Interviewer: The target is a bacterial toxin, with this sequence: MYKLSNLAAKDFEGIFEYTLVNFGIRKADEYTKNLHDVLEVISPNPLIGIECTEIAVGVRRHNHSKHAIFYRYRTDDIFVIRILHQQMEPLKHFYFE

The starting nanobody is: EVQLVESGGGLVQPGGSLTLSCAASGFIYRISSWAWYRQAPGKKRELVAGVFGSGITYDMDSVKGRFTISRDNAKNSVYLQMNSLRAEDTAVYYCAALVYLPDDRGGIYWGQGTLVTVSS

This is the structural model for those sequences.
């Protein structure tokens, strides 16, 4: 099971909206379903992401398609902190909307 | 905890209308967006319509011009006005919401579904 920070929830909505506007509703639904599926793969295998201590201690990164998923491993789940486009510089965007 | 409860389903004749409602309850900071999905017997759940936090709406081609989604942020509710109903619209309808919580634990929440049957 995964949980989203409020900023990650906003990231997820933004990905859907961007995909909808540029590629249509079918592609948007497909991409966000695939993103959900990836998060469900990470949940039982939290060490699959690479440690990303340059951002913050305990943060891990897993890349999926055009986006990077930043999360923290917790006792009973993963906590998704941000979902940023891979072209974005993480340190400039990680803490900001 | 956060709960979404759909209502308004029922039996209706072809060409008829129904309004579905979904209300969210619980300790919610804000609801970002809403969507309606439906699942006909033996079929996969499919997206029907949605509304973003901005108020911008979208819908599938199969319901375009017939279904209208709207939201009431003061009541933490979303509505689906379904007009010109067809037998193919028969399904269990689920609302979904992207929710922000005060403890920074956002997520996607689903209702239990409400059955819509379009039959003579």
């Amino acid at each position: 099971m995964y949980k989203l920070s409020n900023l990650a929830a906003k990231d997820f909505e933004g990905i859907f909206e961007y995909t909808l506007v540029n590629f249509g509703i079918r592609k948007a639904d497909e991409y966000t379903k695939n993103l959900h599926d990836v998060l469900e793969v990470i949940s039982p295998n939290p060490l699959i992401g690479i440690e990303c201590t340059e951002i913050a201690v305990g943060v891990r990164r897993h890349n999926h398609s055009k986006h990077a998923i930043f999360y923290r491993y917790r006792t009973d789940d993963i906590f998704v902190i941000r979902i940023l486009h891979q072209q974005m510089e993480p340190l400039k965007h990680f803490y900001f909307e | 905890e956060v709960q979404l409860v759909e209502s308004g389903g029922g039996l209706v004749q072809p060409g008829g209308s129904l309004t579905l409602s979904c209300a969210a309850s619980g300790f919610i900071y804000r609801i970002s967006s809403w969507a309606w999905y439906r699942q006909a017997p033996g079929k996969k759940r499919e997206l029907v319509a949605g509304v973003f936090g901005s108020g911008i709406t979208y819908d599938m081609d199969s319901v375009k011009g017939r279904f209208t989604i709207s939201r009431d942020n003061a009541k933490n509710s979303v509505y689906l006005q379904m007009n010109s109903l067809r037998a193919e619209d028969t399904a269990v309808y689920y609302c979904a919401a992207l929710v922000y919580l005060p403890d920074d634990r956002g997520g996607i929440y689903w209702g239990q579904g409400t059955l819509v049957t379009v039959s003579s």

Designer: All structures and binding effects here are computed rather than measured, so they may be mistaken.

Interviewer: Numbering each chain sequentially, the first mutant is D104N, in the nanobody's CDR3. How does it fare?

Designer: It scores below the start, which stays as the working design. The replacement removes a negative charge while keeping a similar shape. Neither version can be placed reliably on the toxin, so there are no contacts to explain the difference.

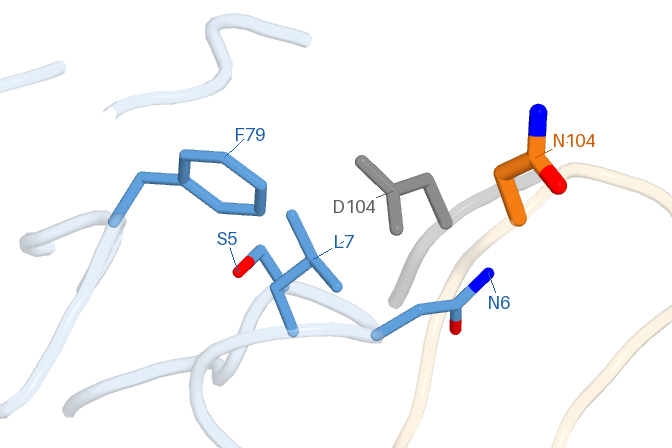
D104N near target Ser5, Asn6, Leu7 and Phe79, with the old side chain gray, the new one orange and target residues blue. The close-ups each come from a single predicted structure, whose polar contacts are dashed; a bond that most other predictions lack is treated as absent in the text.

Interviewer: What about I56R, in CDR2?

Designer: This one scores above the start and becomes the working design. With Ile56 the binding arrangement is uncertain, whereas Arg56 forms a salt bridge with the toxin's Glu17 and rests against its Val21. A longer side chain with a polar tip may suit this spot, though the comparison doesn't show that the charge is responsible.

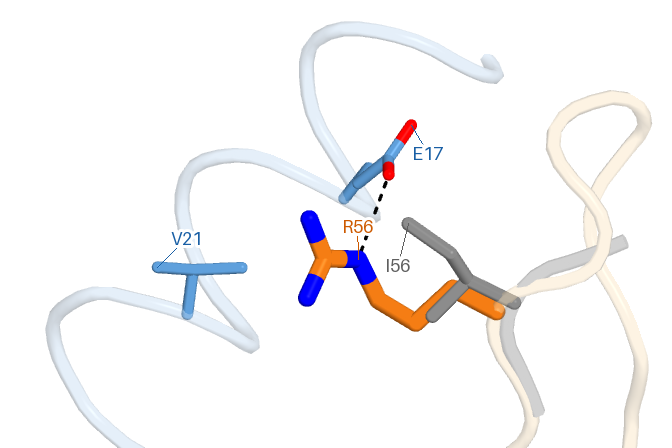
I56R with target Glu17 and Val21.

Interviewer: And Y58F, in the same loop?

Designer: It scores far below the working design. Tyr58 lies against a hydrophobic patch made of the toxin's Phe16, Leu20 and Ile25, and with Phe58 the complex is no longer predicted with confidence. Only a hydroxyl is removed, so those nonpolar contacts don't explain the size of the drop.

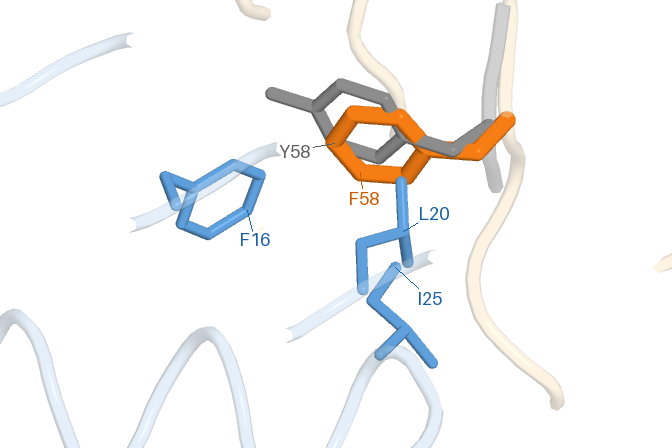
Y58F laid onto the earlier design's pose, with target Phe16, Leu20 and Ile25.

Interviewer: How does S54R, also in CDR2, compare?

Designer: The two score about level, so Ser54 stays. Serine only grazes the toxin's Glu17, and arginine finds no lasting partner. Placing a positive charge near an acidic residue doesn't guarantee a salt bridge.

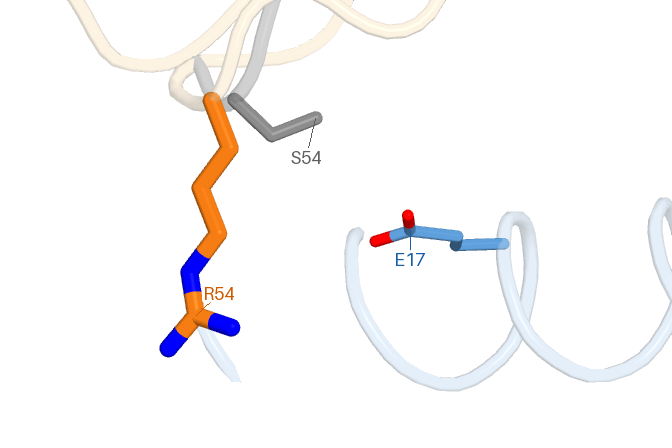
S54R beside target Glu17.

Interviewer: What happens with Y58V?

Designer: The mutant scores far below the working design and has no dependable placement on the toxin. Valine is hydrophobic, but probably too short to cover target Phe16, Leu20 and Ile25 as the tyrosine ring does.

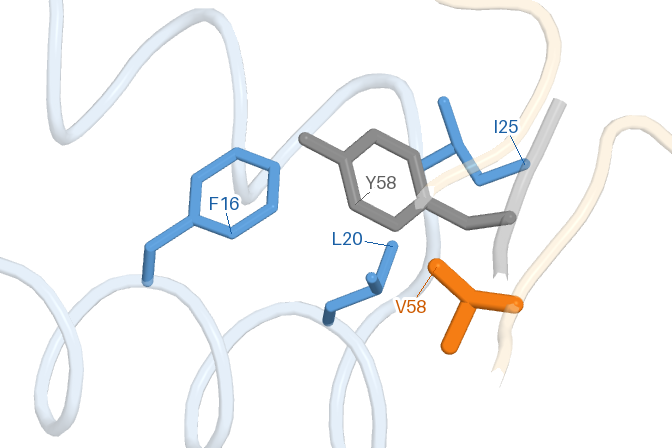
Y58V with target Phe16, Leu20 and Ile25.

Interviewer: And Y58I?

Designer: That also scores far below, so Tyr58 is kept. Its contacts with the hydrophobic patch again give way to an uncertain complex. Isoleucine has one more carbon than valine, but a branched aliphatic chain seems a poor substitute for a flat ring bearing a hydroxyl.

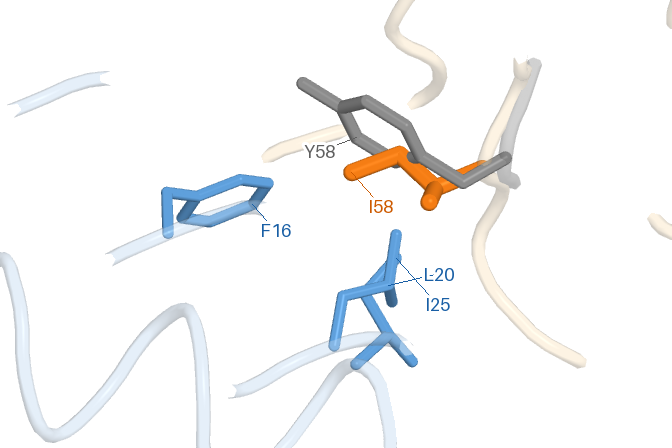
Y58I laid onto the earlier design's pose, with target Phe16, Leu20 and Ile25.

Interviewer: In CDR3, what does G106A do?

Designer: It scores far above the working design and is carried forward with Arg56. The backbone of Gly106 hydrogen-bonds to the toxin's Asn6 and to the backbone of its Leu4, a strand residue. Ala106 keeps only the Leu4 bond.

The surrounding loop adjusts. Binder Asp104 and the backbone of Arg105 gain hydrogen bonds to target Asn6, while the backbone of binder Leu101 loses its own, and binder Tyr100 leaves target Lys10. Alanine is less flexible than glycine, so it may steady the loop while adding little bulk.

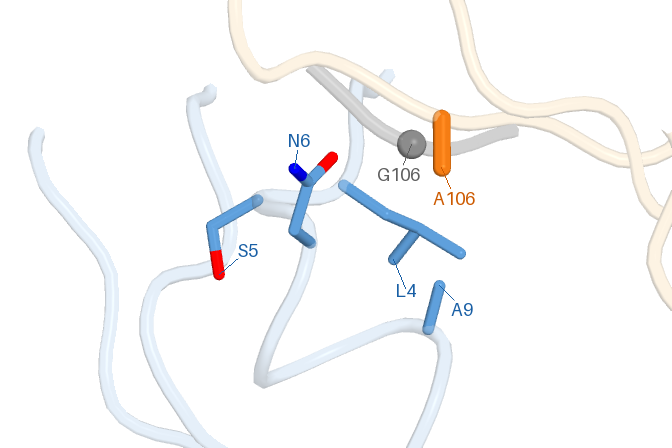
G106A with target Leu4, Ser5, Asn6 and Ala9.

Interviewer: Where does Y100N, in the same loop, come out?

Designer: Far below the working design. Tyr100 sits against Asn6 and Ala9 on the toxin's helix. Asn100 hydrogen-bonds to Asn6 but gives up Ala9, and the backbone of binder Arg105 loses its bond to Asn6. The new polar contact apparently cannot make up for the surface the ring covers.

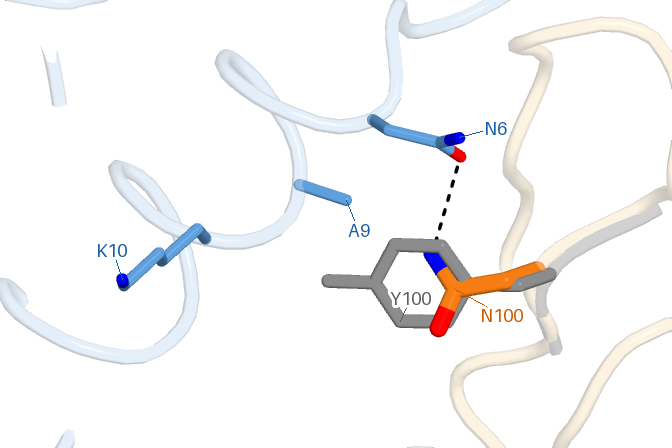
Y100N with target Asn6, Ala9 and Lys10.

Interviewer: What about R105I, also in CDR3?

Designer: It scores above the working design, so Ile105 joins Arg56 and Ala106. Arg105 bonds to target Asn6 through its backbone, whereas Ile105 leans against target Lys3. Binder Asp104 also gains contact with target Ser5 and loses a hydrogen bond to Asn6. Isoleucine may suit the hydrocarbon stretch of lysine, and removing a positive charge near that lysine could help too.

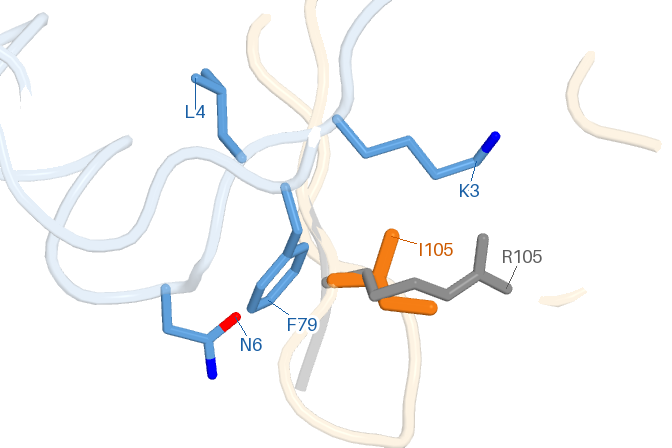
R105I with target Lys3, Leu4, Asn6 and Phe79.

Interviewer: And D104T, next door?

Designer: That mutant scores below the working design. Asp104 fits against the toxin's Ser5 and Asn6 and hydrogen-bonds to the Asn6 backbone. Thr104 only brushes target Leu4, Ser5, Asn6 and Phe79, although binder Tyr37 gains contact with target Asp29. Aspartate often suits the exposed backbone amides where a helix begins, which may be its role here.

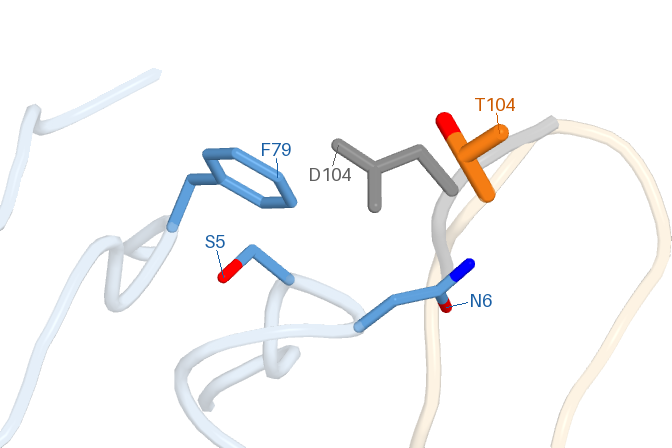
D104T with target Ser5, Asn6 and Phe79.

Interviewer: Back in CDR2, how does F52Y fare?

Designer: It scores far below the working design. Phe52 nestles among Glu13, Phe16, Glu17 and Leu20 on the toxin's helix, while the tyrosine mutant has no reliable docking. The added hydroxyl may crowd the site or be buried without a partner.

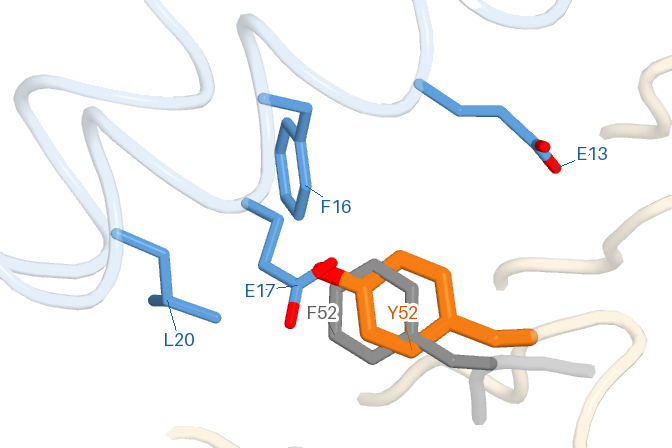
F52Y with target Glu13, Phe16, Glu17 and Leu20.

Interviewer: What is the result for A106L, in CDR3?

Designer: Leucine scores far below alanine, which stays. Ala106 pairs its backbone with that of target Leu4, but with Leu106 the whole arrangement becomes uncertain. Where two main chains come so close, there is plausibly room for a methyl group and little more.

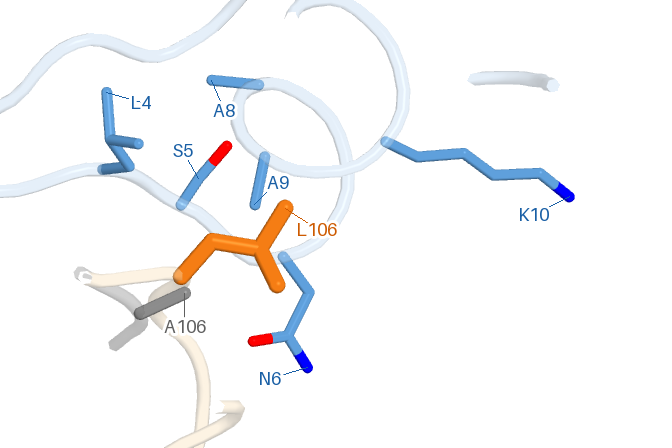
A106L laid onto the earlier design's pose, with target Leu4, Ser5, Asn6, Ala8, Ala9 and Lys10.

Interviewer: And D59A, in CDR2?

Designer: It scores about the same as the working design and isn't adopted. Aspartate and alanine both merely skim the toxin's Ile25, which suggests that this side chain contributes little to the interface.

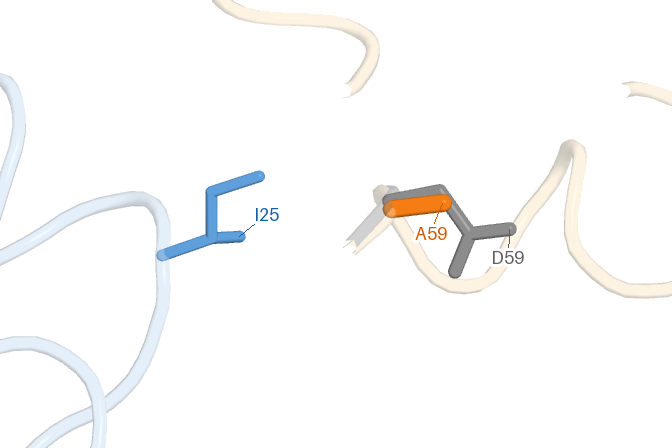
D59A beside target Ile25.

Interviewer: How does Y58V do now that Ile105 and Ala106 are present?

Designer: Once more it scores far below the working design. This time its contacts can be read: Val58 still reaches target Leu20 and Ile25, but misses Phe16. Binder Met60 also loses target Ile25. Binder Leu47 gains a backbone hydrogen bond to target Asp29, and binder Ala106 settles against target Leu4, but these apparently don't compensate for thinner coverage of the hydrophobic patch.

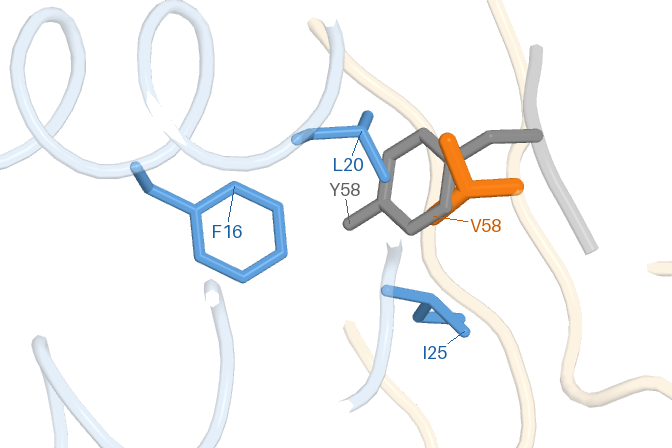
Y58V with target Phe16, Leu20 and Ile25.

Interviewer: What does Y100P do in CDR3?

Designer: Proline scores far below tyrosine. It keeps the contact with target Asn6 and loses Ala9, and its rigid ring may reshape the loop. In the nanobody's framework, Tyr37 loses its hydrogen bond to target Asp29, and Leu47 parts from target Ile25 and Asp29.

Other contacts appear: binder Ser54 bonds to target Glu17, binder Arg56 meets target Val21, and the backbone of binder Leu101 bonds to target Asn6. Such scattered changes suggest that the nanobody sits differently on the toxin.

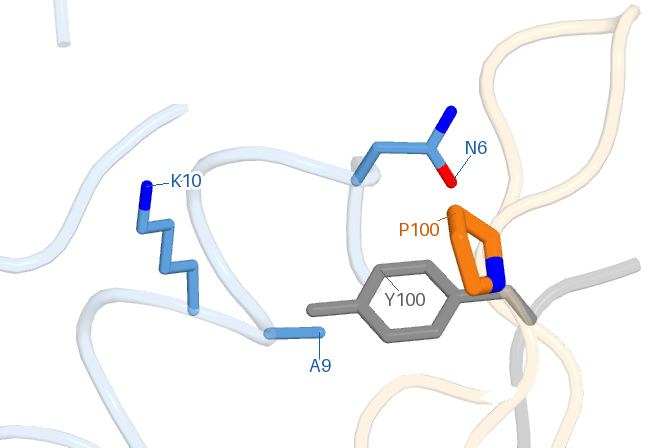
Y100P with target Asn6, Ala9 and Lys10.

Interviewer: What about S33R, in CDR1?

Designer: It scores roughly level, and the working design keeps Ser33. Serine hydrogen-bonds to the toxin's Glu13. Arginine makes a salt bridge with that glutamate and lies against both it and target Phe16, while binder Met60 loses touch with target Ile25. The gains and losses may cancel.

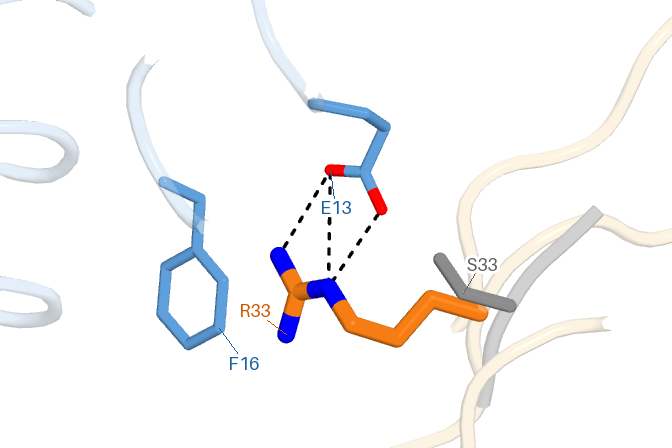
S33R with target Glu13 and Phe16.

Interviewer: How does Y100S compare?

Designer: It scores below the working design. Ser100 trades the ring's contacts with target Asn6 and Ala9 for a hydrogen bond to Asn6, and binder Asp104 gains one there too. Meanwhile, target Glu13 loses its bond to binder Ser32 and its contact with binder Leu98, and binder Met60 leaves target Ile25. Serine, asparagine and proline all miss Ala9, which suggests that tyrosine's reach matters, though the contacts don't explain why serine costs less.

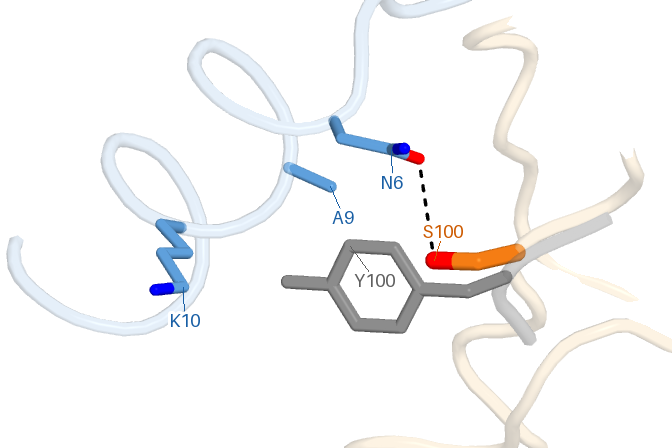
Y100S with target Asn6, Ala9 and Lys10.

Interviewer: And L98N, in CDR3?

Designer: This mutant scores far below the working design. Leu98 touches both Ala9 and Glu13 of the toxin, while Asn98 keeps only Glu13. A polar amide is probably a poorer neighbor for alanine's methyl group than leucine is.

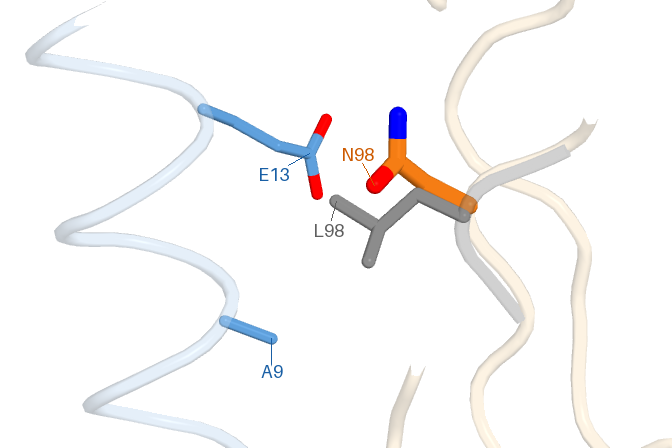
L98N with target Ala9 and Glu13.

Interviewer: What happens with R56Y, in CDR2?

Designer: It scores on a par with the working design, so Arg56 remains. The salt bridge to target Glu17 disappears, and Tyr56 makes no consistent contact in its place. That bridge therefore seems dispensable in this background, and the contacts leave open why tyrosine does as well.

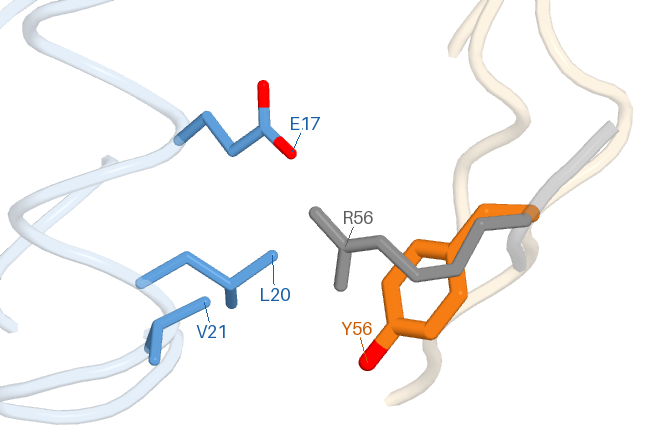
R56Y with target Glu17, Leu20 and Val21.

Interviewer: Which design ranks highest overall?

Designer: The one carrying I56R+R105I+G106A. It scores far above the start, and its interface is predicted with confidence. Its sequence is: EVQLVESGGGLVQPGGSLTLSCAASGFIYRISSWAWYRQAPGKKRELVAGVFGSGRTYDMDSVKGRFTISRDNAKNSVYLQMNSLRAEDTAVYYCAALVYLPDDIAGIYWGQGTLVTVSS

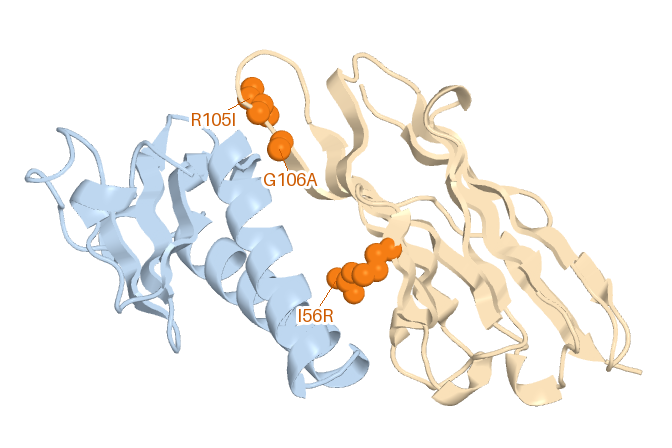
The final complex, with the target pale blue, the binder pale orange and the side chains that differ from the start as orange spheres.

Interviewer: So what does this target want from a binder?

Designer: The predictions favor closely fitted aromatic and nonpolar side chains along the toxin's helical face. In CDR2, that means Phe52 against target Glu13, Phe16, Glu17 and Leu20, and Tyr58 over target Phe16, Leu20 and Ile25. In CDR3, it means Leu98 and Tyr100 covering target Ala9.

Where the toxin's strand leads into that helix, they favor a binder with aspartate at 104 for the Asn6 backbone, isoleucine at 105 beside Lys3, and a small alanine at 106 pairing with the Leu4 backbone.

Around this core, binder Ser32 and Ser33 bond to target Glu13, and binder Ile108 meets target Phe12. The framework's Tyr37, Leu47 and Met60 engage the region around target Ile25 and Asp29. Of these supporting positions only 33 is varied, so their importance is less certain. Binder positions 33, 54, 56 and 59 each accept an alternative with little predicted change.

The predictions argue against exchanging phenylalanine and tyrosine at 52 or 58, shrinking the aromatic side chains at 58 or 100, making 98 polar, removing the acid at 104 or putting a bulky residue at 106. They favor preserving that close fit over trading it for an extra hydrogen bond.